Interviewer: The target is a 4'-phosphopantetheinyl transferase domain-containing protein from Clavibacter michiganensis, possibly just one domain of it.

Its sequence: MLPEGCGLSVSISHTDTWIAVAVSSSPSCGVDVQSPVDPARFPPVILESFLPPGWIGHLDRGPDPTRRFTRMWASVEAGLKWHGTGFAVGVDALAWRTDGRGSSVTDPATGRSARILVHDLDDGSALAFATAPCAPHEVEVGTLRDRLRLPDETPRSPASPTLPGRGTP

The starting minibinder, 86 residues long: MSSRWLVRDFVLRRVSPDIRIGTWTAENLETGERRPILLVFDDRPIPDAAIRRIAALFEEIFRRKNGEGIDELDPEELEAIRRLAR

Modelled complex:
């Protein structure tokens, strides 16, 4: 039986500067882009409410607590979006791990999990992306560069959303 | 006349074994406002044609919304993106 309907999952996040759109062939994904957040601006009890148990202790382990907190916050938000229940589940209902390079989240009720990958952006923002663990396969290495050419004189009326369909070799 | 947005300068980079990031710039030609659009993928293949279709959809959304409310997609817009994966 072939699947019907959507073949992609989508998650969207934004700051005043960035718009992030995550697209995955997995059934769900989550993305969060987060402007720098200085943890010193918050009482510790508030910081603890945002983070999984034990994560706040990592803020004292090296330079740049703003960067590290921002990455943690973005990771939690991305994981919650991947889970799809939003605020109703809360951080405490899921099992979280971190190892300094990235994180993971597991729903103990279903056994489903996501890995959470984080990338620093040029302005100090953090981009976190939660997606299901990759199936075993060969990882392709490379870059794809492509300049999308859109007409400068495109009429202001909505053109047909006919995709450019530019599969032209 | 209303604002004119262009989506341009797409660059796709693999930033780790597991993440590819495509970057566009949406630029309002009247005000000079620039909004980077990050298109983020895991290590699973997504055809280049689907990536191009997503870009075209965002160009249309920016034009239609004149840059306002671009941080949330309508259910119809979200469904349109989901359909592009075929």
């Amino acid at each position: 039986m072939l699947p019907e309907g959507c073949g992609l999952s989508v998650s969207i996040s934004h700051t005043d500067t960035w718009i992030a759109v995550a697209v995955s062939s997995s059934p769900s994904c989550g993305v969060d882009v987060q402007s720098p957040v200085d943890p010193a601006r918050f009482p510790p009890v508030i910081l603890e409410s945002f983070l999984p148990p034990g994560w706040i202790g990592h803020l004292d382990r090296g330079p740049d607590p703003t960067r590290r907190f921002t990455r943690m916050w973005a990771s939690v938000e991305a994981g919650l979006k991947w889970h799809g229940t939003g605020f109703a589940v809360g951080v405490d209902a899921l099992a979280w791990r971190t190892d300094g390079r990235g994180s993971s989240v597991t729903d103990p009720a279903t056994g489903r999990s996501a890995r959470i990958l984080v990338h620093d952006l040029d302005d100090g923002s953090a981009l976190a992306f939660a997606t299901a663990p990759c199936a075993p396969h060969e990882v392709e290495v490379g870059t794809l560069r492509d300049r999308l050419r859109l007409p400068d004189e495109t009429p202001r009326s909505p053109a047909s959303p006919t995709l450019p369909g530019r599969g032209t070799p | 006349m209303s604002s004119r947005w262009l989506v341009r300068d797409f660059v796709l980079r693999r930033v780790s074994p597991d993440i590819r990031i495509g970057t566009w710039t949406a630029e309002n030609l009247e005000t000079g406002e620039r909004r980077p659009i990050l298109l983020v993928f895991d290590d699973r293949p997504i055809p280049d044609a689907a990536i191009r279709r997503i870009a075209a959809l965002f160009e249309e959304i920016f034009r239609r919304k004149n840059g306002e409310g671009i941080d949330e997609l309508d259910p119809e817009e979200l469904e349109a993106i989901r359909r592009l994966a075929r």

What is the site like?

Designer: It is a largely hydrophobic sheet surface. The binder's fourth strand pairs with the target strand from W18 to V23, and its helices and loops reach toward target V10, I12 and H14. The structures and outcomes here are all model predictions, untested by experiment.

Interviewer: True or false: with I19T+A55F, the binder is predicted to bind less well than the start.

Designer: True, far less well. Binder I19, on the third strand, rests against target L117, while A55 in the first helix has no steady contact. The variant has no reliable pose, so neither swap can be singled out.

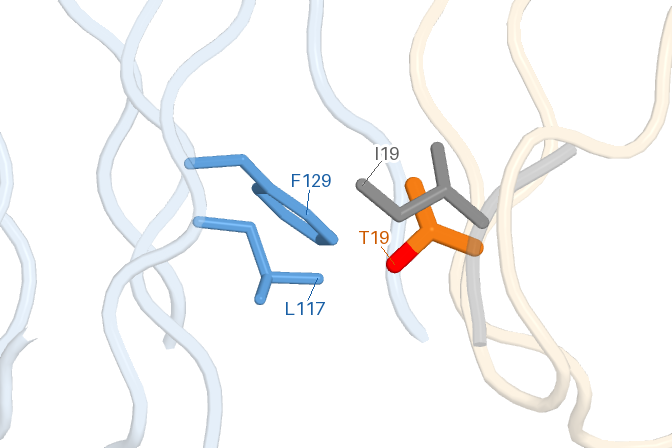
I19T near target L117 and F129, with the old side chain gray, the new orange and the target blue. Throughout, dashed lines are the polar contacts of just the one model drawn; some don't hold up in repeat predictions, and the text doesn't count them.

Interviewer: How does P17S+I21E alter the predicted interaction?

Designer: It leaves it about the same, so the start stays. Binder I21 trades packing on target H119 and L127 for a glutamate hydrogen bond to H119, which may compensate. The new loop serine only grazes the target.

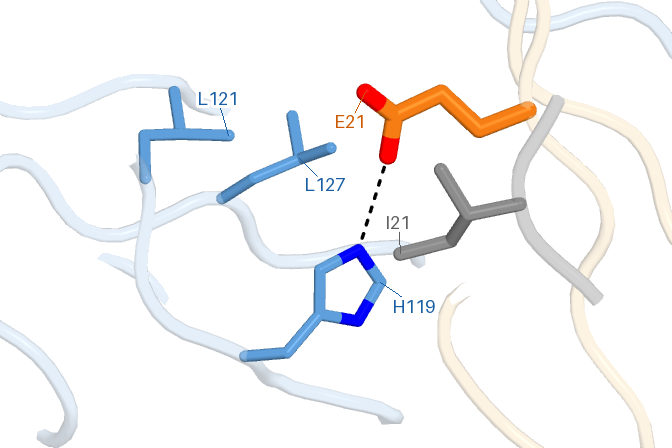
I21E with target H119, L121 and L127.

Interviewer: Does P36I+R63Y retain less predicted affinity?

Designer: No, it holds more and becomes the best design so far. Proline lacks an amide hydrogen, which limits strand pairing. Binder I36 keeps the backbone bond to target I19, adds one to T17 and still lies against W18. That plausibly explains the gain, though Y63, away from the target, arrives with it.

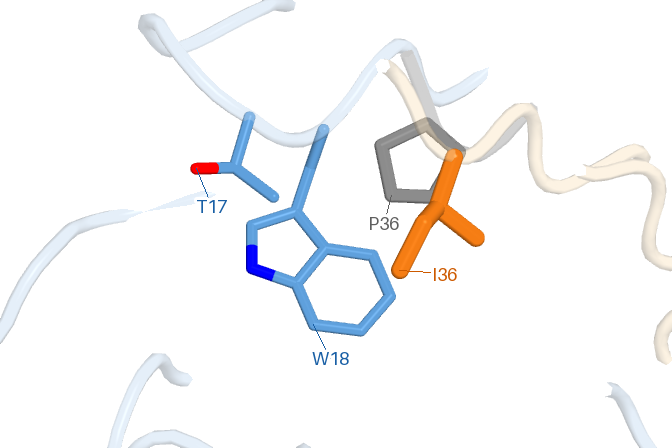
P36I with target T17 and W18, the old binder overlaid on the new pose.

Interviewer: With L39F+F58Y added, would the modelled complex be more or less stable?

Designer: More stable, and both swaps carry forward. Binder 39 on the pairing strand and 58 in the first helix touch target V21 before and after. Larger side chains may cover that valine more snugly, but their contributions can't be separated.

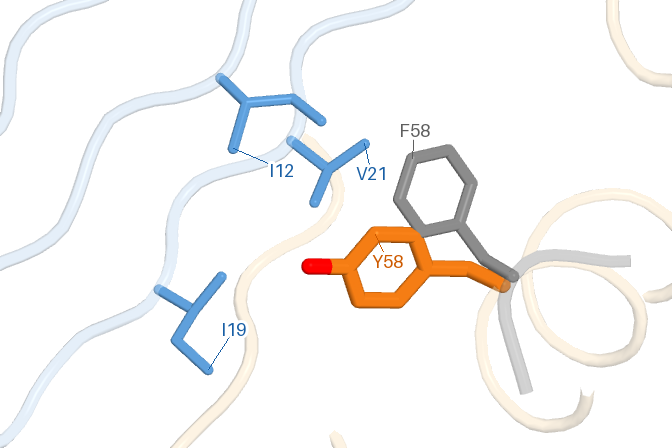
F58Y with target I12, I19 and V21.

Interviewer: Where does L38M+D43S stand in predicted binding against the best design so far?

Designer: Behind it. Binder M38 keeps leucine's contacts with target W18 and L121 and also reaches A20 and L127. The likelier cost is in the following loop, where serine gives up the salt bridge from binder D43 to target R115.

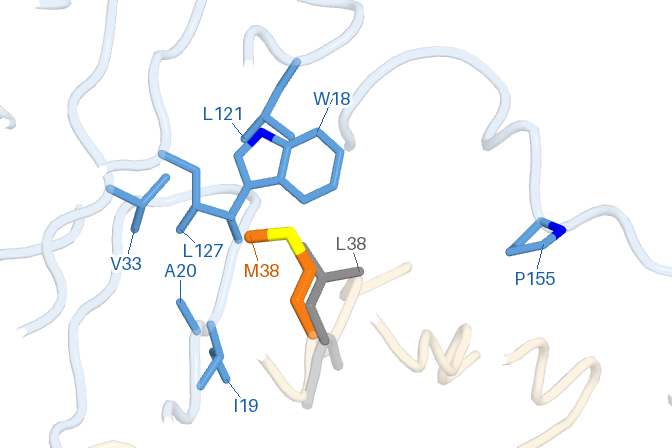
L38M among target W18, A20, L121 and L127.

Interviewer: True or false: R14P+L73F weakens predicted binding.

Designer: True, greatly. Binder 14 has no steady contact either way, and F73 meets target I12 as leucine does, so the contacts don't explain it. Proline may distort the binder's second strand.

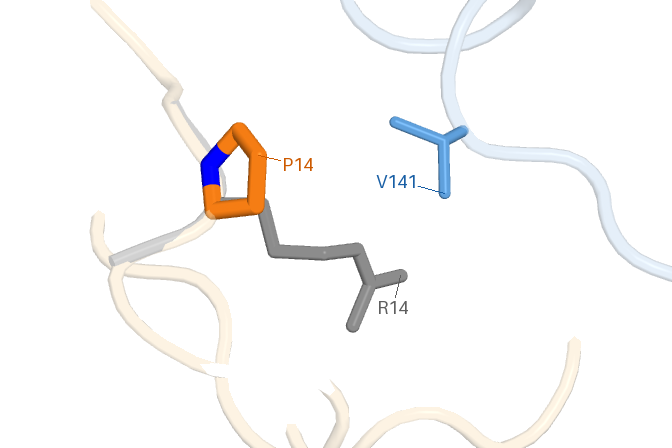
R14P near target V141, the old binder overlaid on the new pose.

Interviewer: What does L73R+I81V do to the modelled interaction?

Designer: It diminishes it sharply, and the pose changes. Binder V81, in the second helix, still touches target V10, but R73 loses the leucine's hold on target I12. A charged side chain probably suits that nonpolar patch poorly.

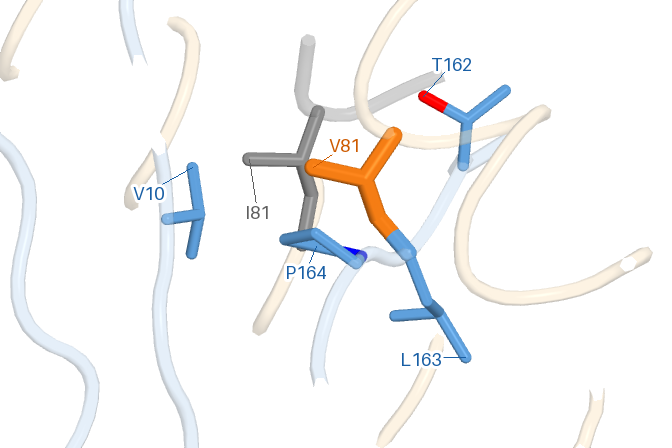
I81V near target V10, the old binder overlaid on the new pose.

Interviewer: Is L38E+R82E expected to retain less affinity?

Designer: Yes, less. Binder E38 keeps the strand pairing but exchanges target L121 for L127, putting a carboxylate among hydrophobic residues, which is probably costly. E82 stays against target L8 and gains a backbone bond there.

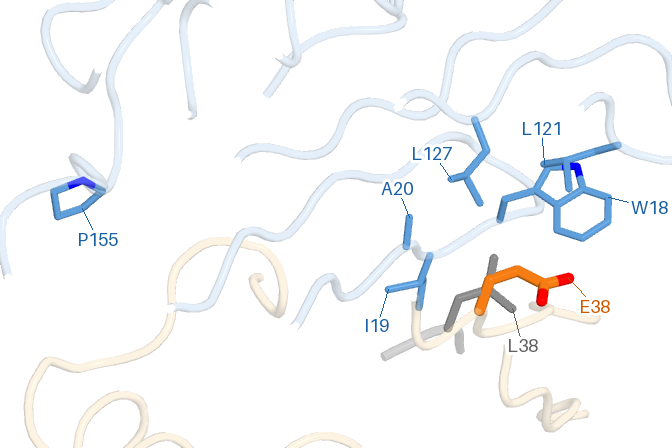
L38E among target W18, L121 and L127.

Interviewer: Would L12Q+V15D make the predicted complex more or less stable?

Designer: Far less stable, with no dependable pose. Binder V15 leans on target H119, while L12 now has no steady contact. Replacing both with polar residues may unsettle the second strand as well as the interface.

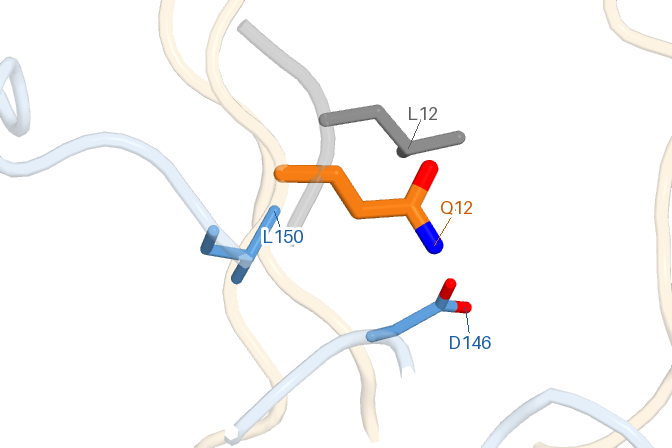
L12Q near target D146 and L150, the variant overlaid on the earlier pose.

Interviewer: Where does I19T+L57A place in predicted binding?

Designer: Behind the best design so far. Binder T19 only brushes target L117, and nearby binder I21 loses target H119. Helix position 57 has no steady contact. Both rounds with I19T do worse, suggesting that L117 prefers a larger nonpolar partner, though neither isolates the swap.

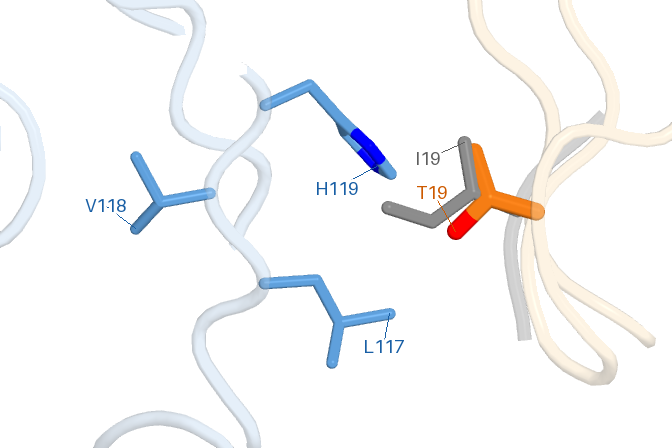
I19T with target L117, V118 and H119.

Interviewer: True or false: with W24K+G69D, predicted binding falls below the best design so far.

Designer: False; it is expected to bind better, and both swaps are kept. Where glycine has no steady contact, binder D69 packs and hydrogen-bonds with target H14, and neighbouring binder I70 moves from target I19 to I12. Aspartate suits a histidine partner, but K24, though out of contact, could also contribute.

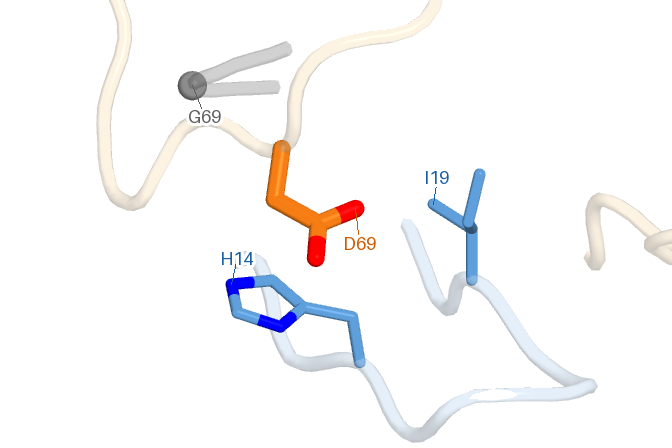
G69D with target H14 and I19, the old binder overlaid on the new pose.

Interviewer: How does F41Y+E59N change the predicted interaction?

Designer: It weakens it severely, and no trustworthy pose emerges. Binder F41 sits on target V23, where an added hydroxyl might lack a partner. E59 has no steady contact, but losing it could affect the binder's first helix.

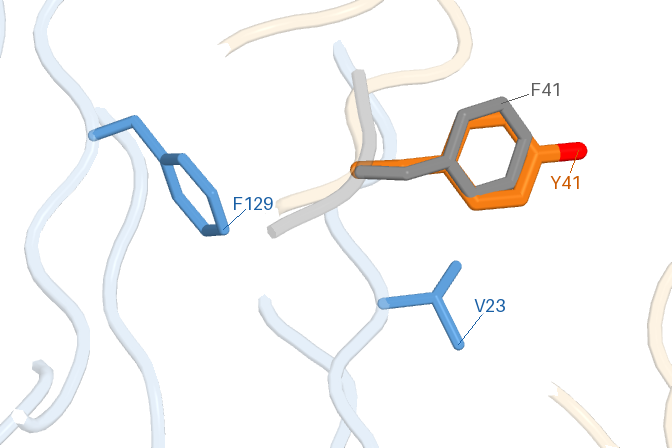
F41Y with target V23 and F129.

Interviewer: Does I36L+L38I keep less predicted affinity?

Designer: Yes, it keeps less. Both binder positions preserve their backbone bonds and touch target W18, yet the pose shifts: binder D18 loses target L117, and binder I21 loses H119, while other contacts form. Side-chain branching may matter here.

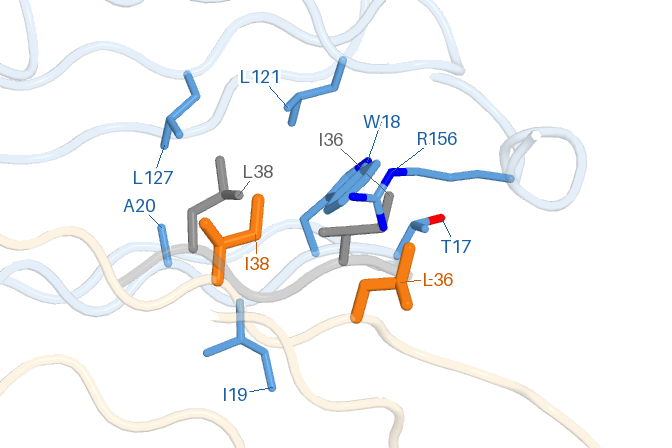
I36L+L38I with target T17, W18, L121 and L127.

Interviewer: With R8E+D43Q, is the modelled complex more or less stable?

Designer: Less stable. Binder 8 stays out of contact, but neutral Q43 forfeits the salt bridge to target R115, as serine does, which points to the charge mattering. Binder D69 also leaves target H14.

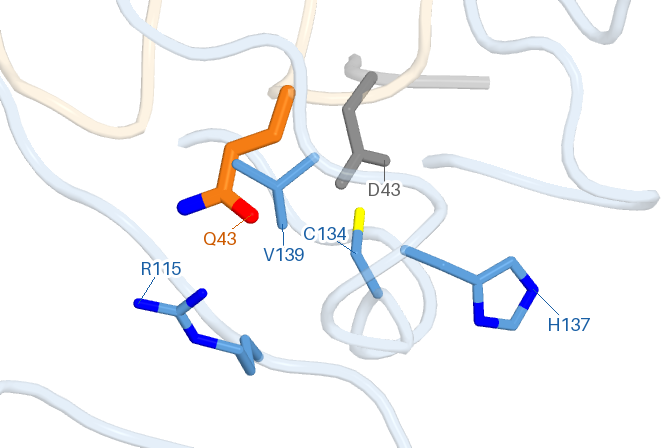
D43Q with target R115 and C134.

Interviewer: Where does I36V+L73N fall in predicted binding?

Designer: Behind the best design so far. Binder V36 keeps isoleucine's contacts, whereas N73 loses target V10 and I12. As with arginine, a polar residue seems ill suited to that patch.

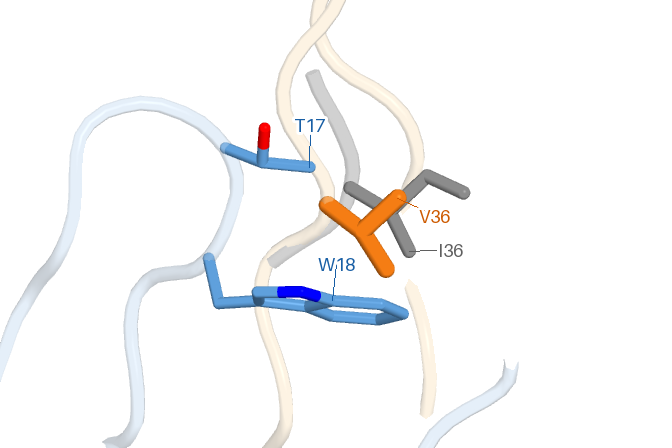
I36V with target T17 and W18, the old binder overlaid on the new pose.

Interviewer: True or false: W5V+S16Y is predicted to bind less well.

Designer: True, by a wide margin, and without a credible pose. Neither original binder residue has a steady target contact, so lost contacts can't account for it. These strand positions may support the fold.

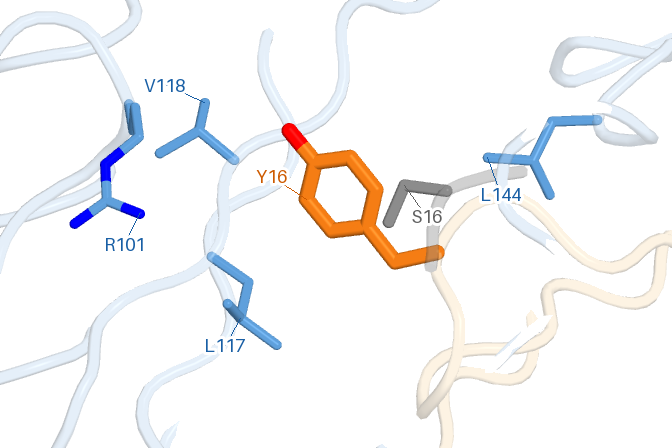
S16Y near target L117 and V118, the variant overlaid on the earlier pose.

Interviewer: What is the predicted effect of I36P+Y63R on the interaction?

Designer: It is diminished. Restoring the original pair removes binder 36's backbone bond to target T17, and binder D69 slips off target H14. Position 63 stays out of contact. This supports the strand-pairing explanation, although the swaps again travel together.

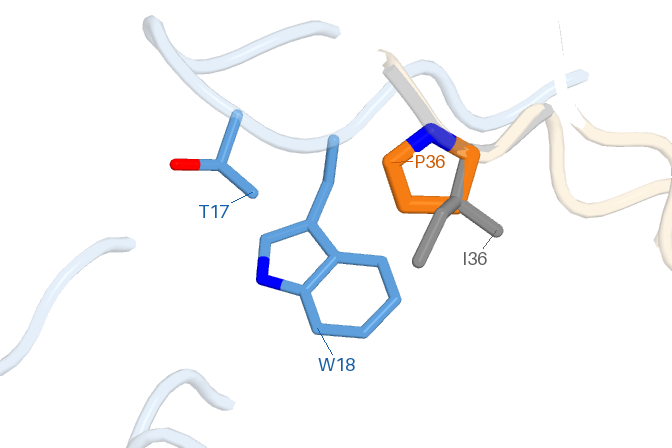
I36P with target T17 and W18, the old binder overlaid on the new pose.

Interviewer: Does F62Y+R82N retain less predicted affinity?

Designer: No, about the same, and it isn't adopted. Binder Y62 covers target I19 as phenylalanine does. N82 preserves the hydrogen bond to the backbone of target L8, an interaction that needs no positive charge.

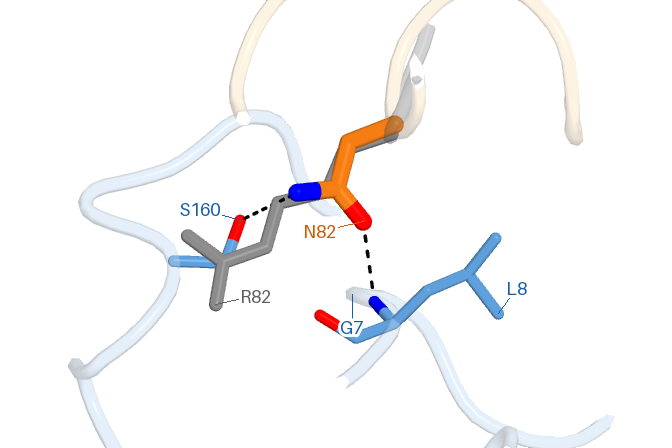
R82N with target G7 and L8, the old binder overlaid on the new pose.

Interviewer: Which design comes out best overall?

Designer: The one carrying W24K+P36I+L39F+F58Y+R63Y+G69D. It is predicted to bind far better than the start, with a confidently modelled interface.

Its sequence: MSSRWLVRDFVLRRVSPDIRIGTKTAENLETGERRIILFVFDDRPIPDAAIRRIAALYEEIFYRKNGEDIDELDPEELEAIRRLAR

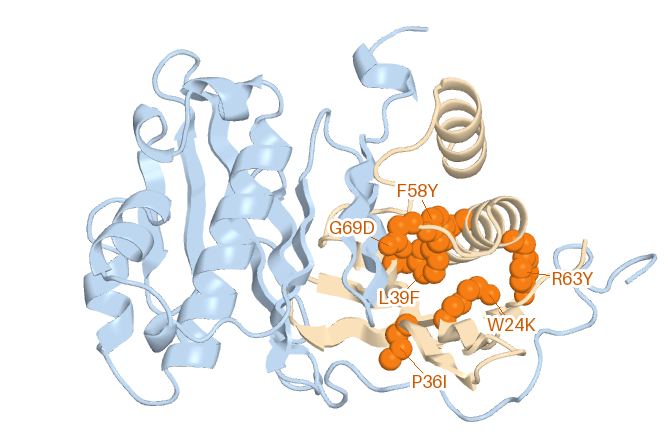
The final complex, target pale blue and binder pale orange, with changed side chains as orange spheres.

Interviewer: What does this target want from a binder?

Designer: The predictions favor a binder strand, positions 36 to 40, paired with the target backbone from T17 to V23, with isoleucine at 36 and leucine at 38 against target W18. Around it they favor aromatic binder residues: F39 and Y58 on target V21, F41 on V23, and phenylalanine or tyrosine at 62 on I19. Aliphatic side chains suit binder 15 by target H119, binder 19 by L117, and binder 73 by V10 and I12. At the edges, aspartates suit binder 43 facing target R115 and binder 69 facing H14.

Since every swap comes paired, the cautions are inferences. The predictions disfavor proline at binder 14 or 36, charge at 38, a neutral residue at 43, and polar residues at 15, 19 or 73. They also argue for care with binder strand positions that never touch the target, which may hold the binding surface in shape.